# Fitting a minibinder to a bacterial antirestriction protein

How do you cover a protein surface where greasy side chains sit right beside charged ones? Burying the first kind generally pays, while burying the second costs them their water and calls for a polar partner in return. That was the problem posed by our site on a bacterial antirestriction protein, and the binder facing it was a helical minibinder of 92 residues.

The target sequence: MTTTSTSVIYCERLSDQLRVKHTADLFGIHFPMRLEPTIFGLAGQLSPDYDGGFWHFHALSNGGFYMAPARDTKFSVLSENGFDGSMSADAFGITVCLYAYSLLAFREDAFAEVCAEHFHLLRMLALNHIEATSILAAID

The starting binder: NKKLDKAVDKAEKEINKGVDKVKENPQKIEEITEKTIKKLEKIAEKVDLTDFIRKFYKVLDKVVEKEGLDPKELKLFLPQLLDILELVAKQQ

Folding the sequences together gives this model.
């Protein structure tokens, strides 16, 4: 039996200058045309507190990505599975992005496979998040 | 870059065609959006993607201004094609 070290997943907030290049490298044209609109639509559906605004972009050390509203306030989240709770903007962003990746992964195109991979990469971060219980309950 | 500028001009024309189609048939907004997106994807294949996307966001800003849309009614920090078309449809 061997014991292996656990890799910690780090997040790096992207500078404003790198947002477009990074998302273009990961998702191509599908970021502005599919993923970003899906994320924003789901944010509005999941929380009455979402009213637009600026989002921070985060690159994960495992190659994943998420974005979250640039606010210090909590978001009330009501998901279709019955979850009803409050979470930080960071946790809300992770939740919304997991939903978006899941939704897009069921499409019959090449982008669906990219989204399925990114769902997995982001879920790994979510499992170790301080608000993991809420995030995982919301997406269940 | 002359190739990039041509692609951005083509993209702007396709967005404006989408706007005009929504004005004529607001109930077909989902179909018009998908067809417009597919044409934009084809245009973007011919140029540097990062540079195209940067200019694409500026094209959307231009369309918002041209159509007299209130930026505060957009759901997003940056305008999205679907949000633009939804606002245009509401004004019909």
């Amino acid at each position: 039996m061997t014991t292996t070290s656990t890799s910690v997943i780090y997040c790096e907030r992207l500078s404003d200058q790198l947002r477009v290049k990074h998302t273009a490298d990961l998702f191509g044209i599908h970021f502005p045309m599919r993923l970003e609109p899906t994320i924003f639509g789901l944010a509005g559906q999941l929380s009455p507190d979402y009213d637009g605004g600026f989002w921070h972009f985060h690159a994960l050390s495992n190659g994943g990505f998420y974005m979250a509203p640039a606010r210090d306030t909590k978001f009330s989240v009501l998901s279709e599975n019955g979850f009803d709770g409050s979470m930080s903007a960071d946790a809300f962003g992770i939740t919304v992005c997991l939903y978006a990746y899941s939704l897009l992964a069921f499409r019959e195109d090449a982008f669906a496979e990219v989204c399925a991979e990114h769902f997995h990469l982001l879920r790994m971060l979510a499992l170790n998040h301080i608000e993991a219980t809420s995030i995982l309950a919301a997406i269940d | 870059n002359k190739k990039l500028d041509k692609a951005v001009d083509k993209a702007e024309k396709e967005i404006n065609k989408g706007v005009d189609k929504v004005k004529e048939n607001p109930q077909k907004i989902e179909e018009i959006t998908e067809k417009t997106i597919k044409k934009l994807e084809k245009i973007a294949e011919k140029v540097d993607l990062t540079d195209f996307i940067r200019k694409f966001y500026k094209v959307l800003d231009k369309v918002v201004e041209k159509e007299g849309l209130d930026p505060k009614e957009l759901k997003l920090f940056l305008p999205q094609l679907l949000d633009i078309l939804e606002l245009v449809a509401k004004q019909q």

Every structure and binding change here was predicted by a computational model, and none was observed in an experiment. Each round made one replacement in the best design so far, which I will call the reference.

At the start, the binder's second and third helices lay against a helical patch of the target that included V20, I29, M33 and R34. A binder loop reached across to the target's F40 and its aromatic neighbours.

## Helix 3 and the target's helical patch

Round 1 tried F56L in the binder's third helix, where phenylalanine had rested against target M33. Predicted binding was stronger, and this variant became the reference. Leucine reached both I29 and M33 on the target, and elsewhere binder E30 gained a salt bridge to target R34. A smaller, branched hydrocarbon may have settled between the helices more easily than the flat ring.

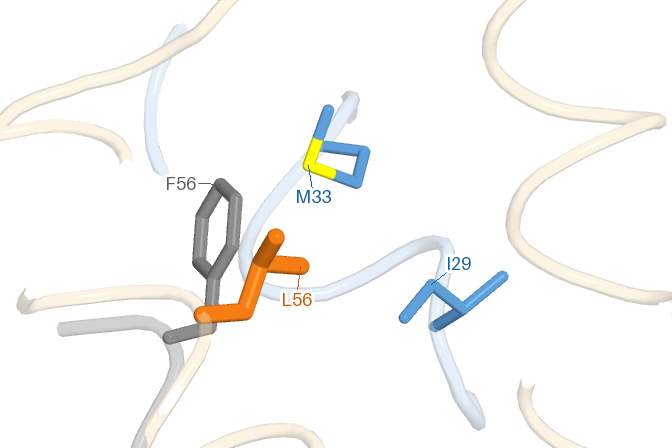
F56L is shown with the old side chain in gray, the new one in orange, and target I29 and M33 in blue. Each close-up shows one of several predicted models, with close polar atoms joined by dashes; only those that persist from model to model count as bonds in the text.

Round 2 stayed at that position with L56K, exchanging the leucine on target I29 and M33 for lysine. The result was a far poorer predicted binder, so leucine stayed. No reliable bound arrangement emerged, plausibly because a charge is costly to bury between nonpolar side chains.

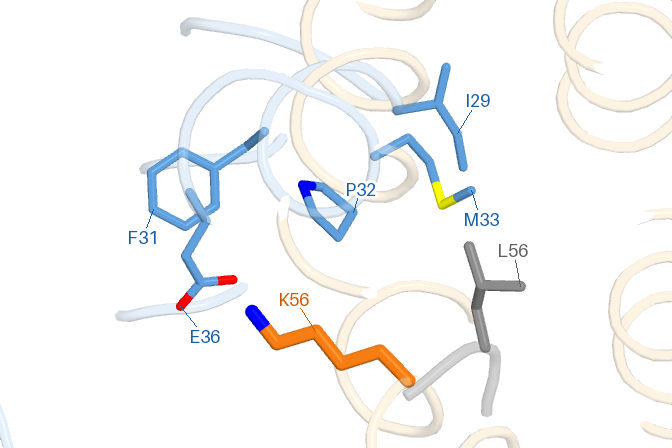
L56K is laid onto the reference pose, near target I29, P32, M33 and E36.

In round 3, T50W put tryptophan in place of a binder threonine that touched target V20 and K21. This was expected to hurt badly and was dropped. The binder could no longer be placed with confidence, and I would infer that the double ring needed more room than this spot offered.

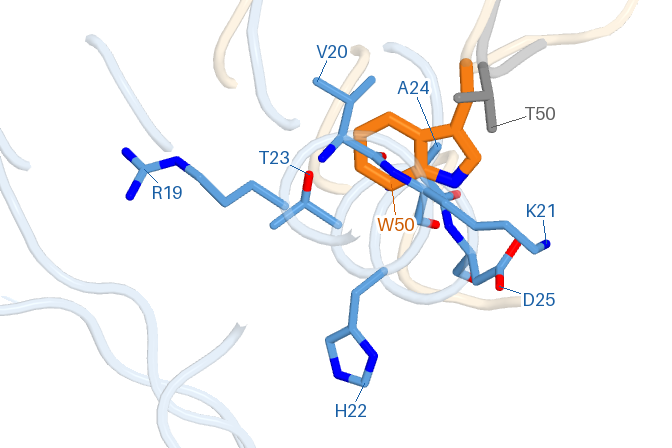
T50W is overlaid on the reference pose beside target V20, K21 and A24.

Binder I53 sat among target V20, A24, I29 and P32, and round 4 tested I53Y there. Predicted binding was much weaker, and the reference stood. The complex became uncertain, perhaps because tyrosine brought both a long ring and a hydroxyl into a compact nonpolar hollow.

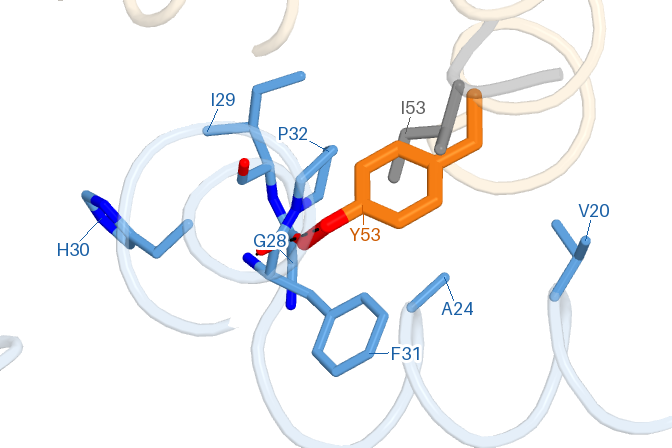
I53Y is shown among target V20, A24, I29 and P32.

Round 5 made L49V, shortening a binder leucine that lay against target A24 and G28. This gave a better predicted binder, our new reference. Valine touched target G28 and I29, binder A44 also met I29, and binder E41 gained a salt bridge to target R34. Meanwhile, binder E30 lost its bridge, binder R54 lost a hydrogen bond to the backbone of target Q17, and binder E34 no longer sat near the like charge of target D109. The benefit may have come from this wider resettling.

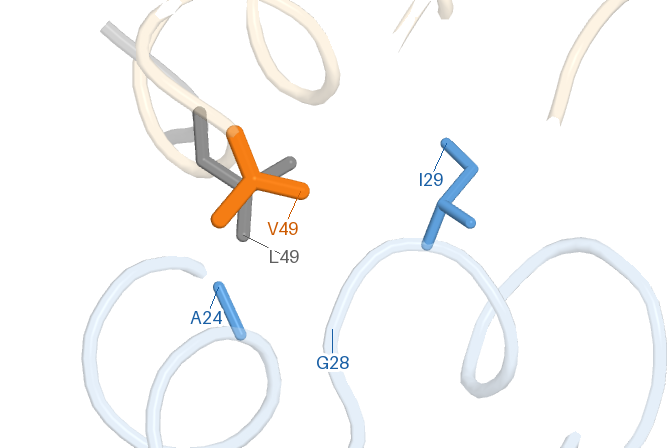
L49V appears beside target A24, G28 and I29.

With that valine next door, round 6 repeated T50W, the binder's threonine still resting on target V20 and K21. Once again predicted binding was far weaker, and threonine was kept. There was no dependable pose, which suggested that trimming the neighbour had not made room for tryptophan.

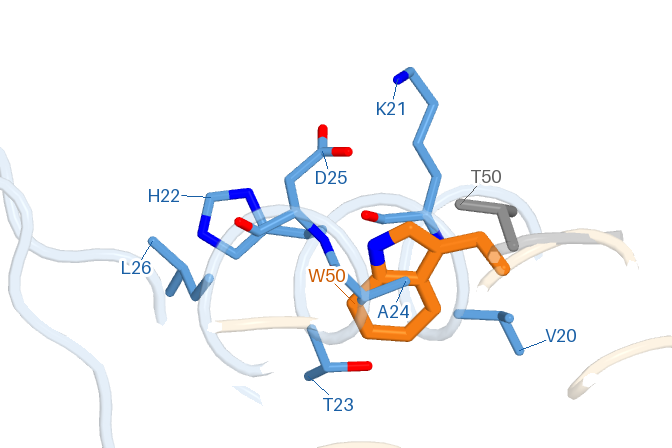
T50W is laid onto the reference pose, with target V20, K21, A24 and D25 nearby.

Round 7 tried L56M, at a binder leucine that by now only grazed target I29 and M33. The replacement was expected to hurt a great deal and was set aside. Methionine held no consistent contact with the target. Losing such light contacts hardly explained so large an effect, though leucine's shape may also have supported the binder's own helix packing.

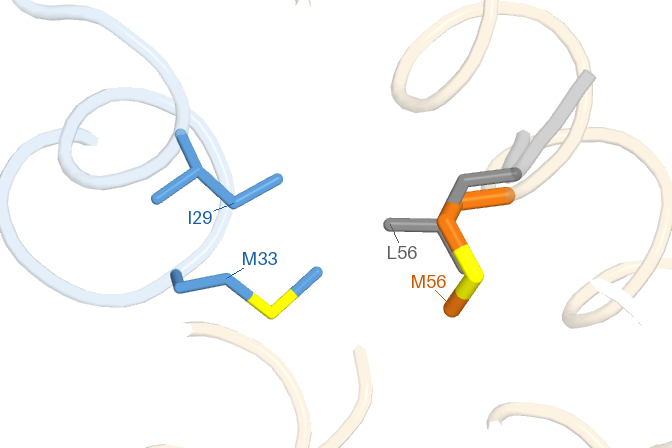
L56M is shown with target I29 and M33.

In round 8, R54A cut back a binder arginine that leaned on target V20. Predicted binding was weaker, so arginine remained. Alanine scarcely reached V20, suggesting that the hydrocarbon stem of arginine had been providing useful cover.

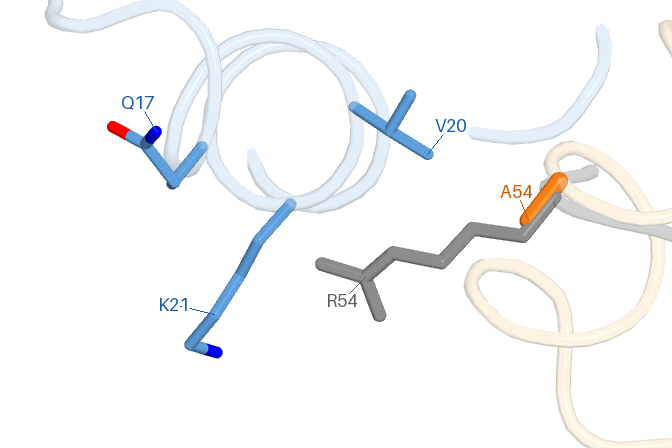
R54A is shown facing target Q17, V20 and K21.

## Helix 2 and the target's charged residues

Round 9 brought E41V to the binder's second helix. The glutamate had lain against target I29 and H30, hydrogen bonded to H30 and formed a salt bridge with target R34. The variant was a much poorer predicted binder and was discarded. Its placement was uncertain, and a likely reason was that valine could supply neither polar interaction.

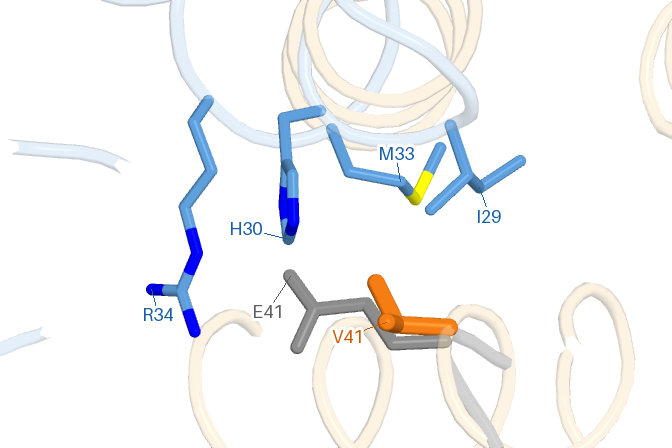
E41V is overlaid on the reference pose near target I29, H30, M33 and R34.

Round 10 reversed a charge with E34R, where the binder's glutamate had paired with two target arginines, R34 and R107. Predicted binding became far weaker, and the glutamate stayed. No convincing complex formed in the model, presumably because two attractions had given way to repulsion among positive charges.

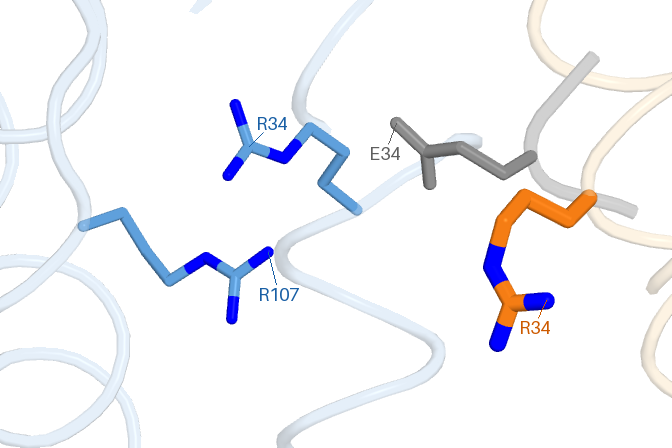
The binder's E34R is shown opposite target R34 and R107.

## The binder loop and target F40

Over in the binder's loop, round 11 tested Q80T. Glutamine had touched target E36 and hydrogen bonded to it. The replacement was expected to help, and it entered the reference. Threonine lay against target P37 and F40 instead. A surface hydrogen bond competes with water, so exchanging it for nonpolar contact may have been a good trade.

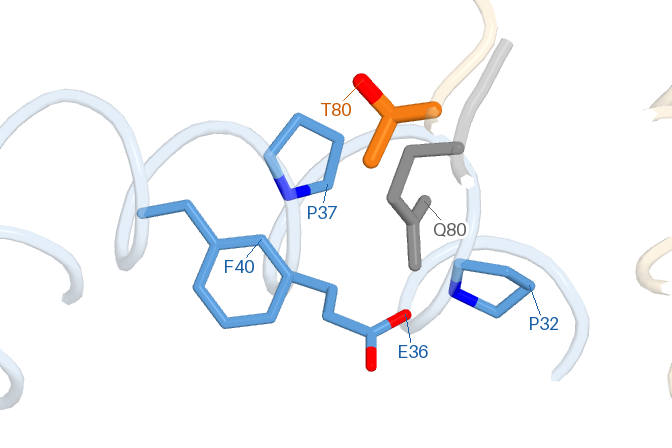
Q80T appears with target P32, E36, P37 and F40.

Round 12 made F77P in the same loop, where phenylalanine had met target F40 and F54. Predicted binding was stronger, and proline was carried forward. It kept contact with target F40 and reached target W55. Proline often sits well against aromatic rings, and its restricted backbone may also have steadied the loop.

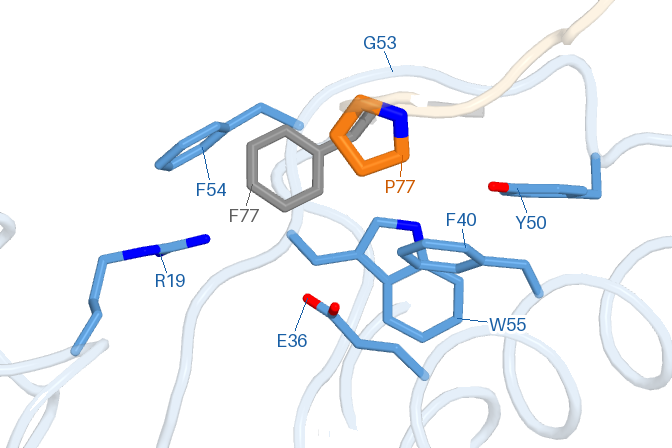
F77P is shown near target F40, G53, F54 and W55.

## The helices around target I29 and M33

Round 13 tried V49M, lengthening the binder valine that touched target G28 and I29. Predicted binding was essentially unchanged, so the reference kept valine. Methionine touched the same partners. Binder R54 regained its hydrogen bond to target Q17, while binder E41 lost its bridge to target R34 and binder A44 left target I29. Those shifts may have cancelled out, and size alone could not explain why leucine had fared less well here.

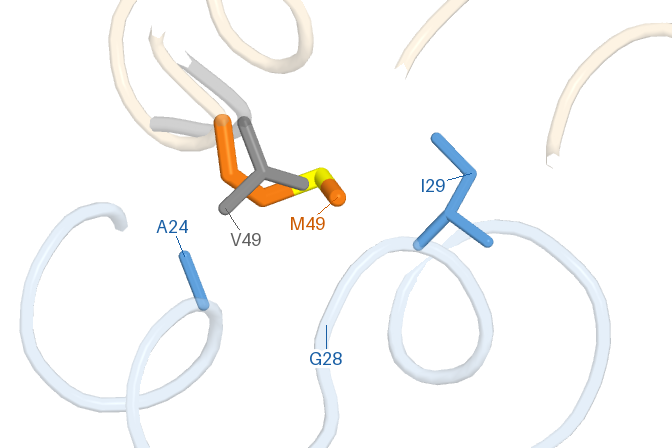
V49M is shown beside target A24, G28 and I29.

In round 14, I37W enlarged a residue of the binder's second helix that rested on target M33 and R34. This made a far poorer predicted binder, and isoleucine was retained. Tryptophan touched only M33, binder E34 lost both salt bridges, and binder E41 lost its packing against target H30. The bulky ring probably held the helix away from its polar partners.

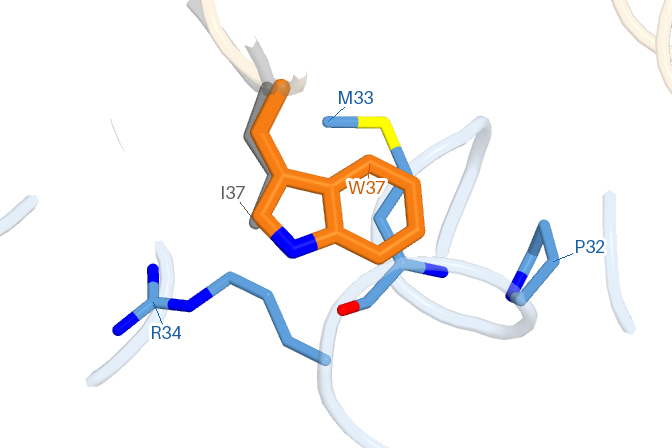
I37W appears against target P32, M33 and R34.

## The margins near target F40 and R34

Round 15 removed a side chain from the binder's loop with L76G, where leucine had lain on target F40. Predicted binding was stronger, making this the reference. Glycine only brushed target F40 and Y50, but binder K75 now settled against F40. The extra room or backbone freedom may have let that neighbour move in.

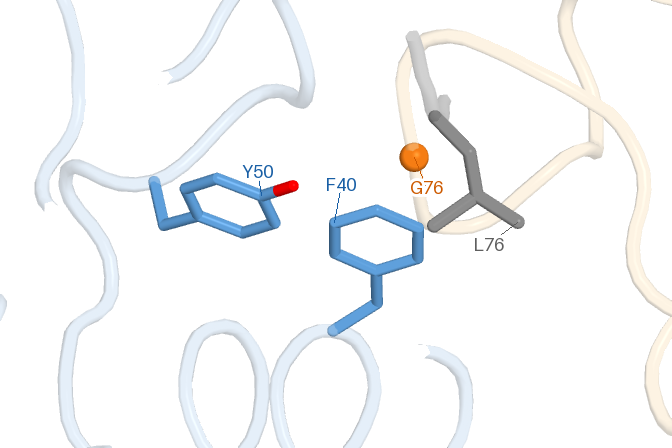
L76G is shown with target F40 and Y50.

Round 16 tested K38E in the binder's second helix, at a lysine that made only glancing contact with target R34. It was expected neither to help nor to hurt, and lysine stayed. Glutamate found no lasting partner on the target, so the position was probably too peripheral for its charge to matter much.

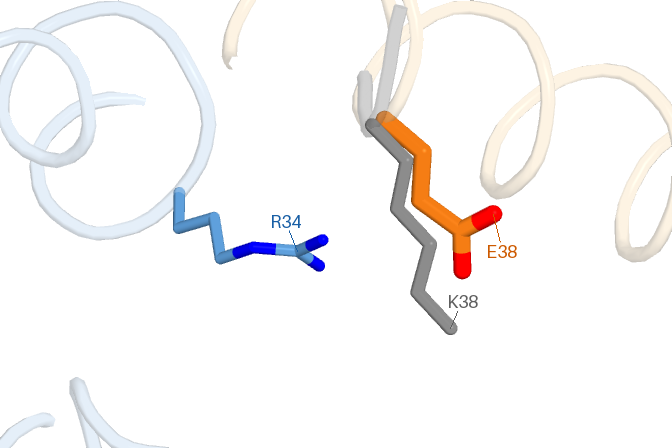
K38E is shown near target R34.

## The whole interface

The best design overall was the reference from round 15, carrying L49V, F56L, L76G, F77P and Q80T. It was a far better predicted binder than the start, with a confidently modelled interface.

Its sequence: NKKLDKAVDKAEKEINKGVDKVKENPQKIEEITEKTIKKLEKIAEKVDVTDFIRKLYKVLDKVVEKEGLDPKELKGPLPTLLDILELVAKQQ

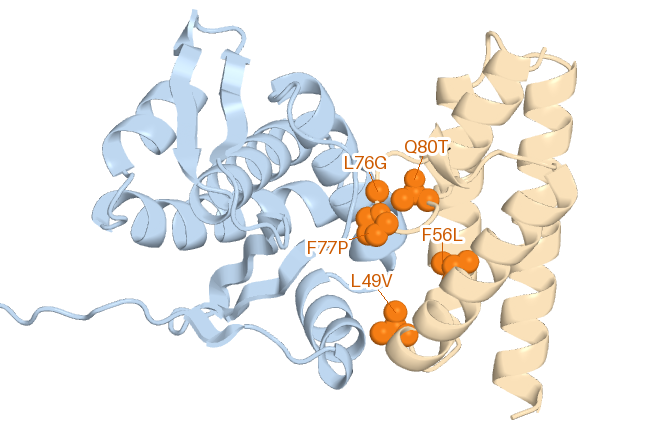
The final complex shows the target in pale blue and the binder in pale orange, with side chains that differ from the start as orange spheres.

So what did this target want? Along its V20, I29 and M33, the predictions favored moderately sized, branched binder side chains: isoleucine at 37 and 53, leucine at 56 and threonine at 50. They penalized large rings at 37, 50 and 53, and both lysine and methionine at 56. Binder position 49 accepted valine or methionine, while 54 did better with arginine than alanine.

Beside that patch, the predictions favored binder glutamates at 34 and 41, facing target R34, R107 and H30. Reversing the first charge or making the second nonpolar were the changes to avoid, whereas an extra acid at binder position 38 added nothing evident.

Around target F40, they favored a loop of small residues, with glycine at 76, proline at 77 and threonine at 80. Taken together, the predictions favored snug nonpolar packing, acids placed where they could reach the target's arginines, and a compact loop against its aromatic rings.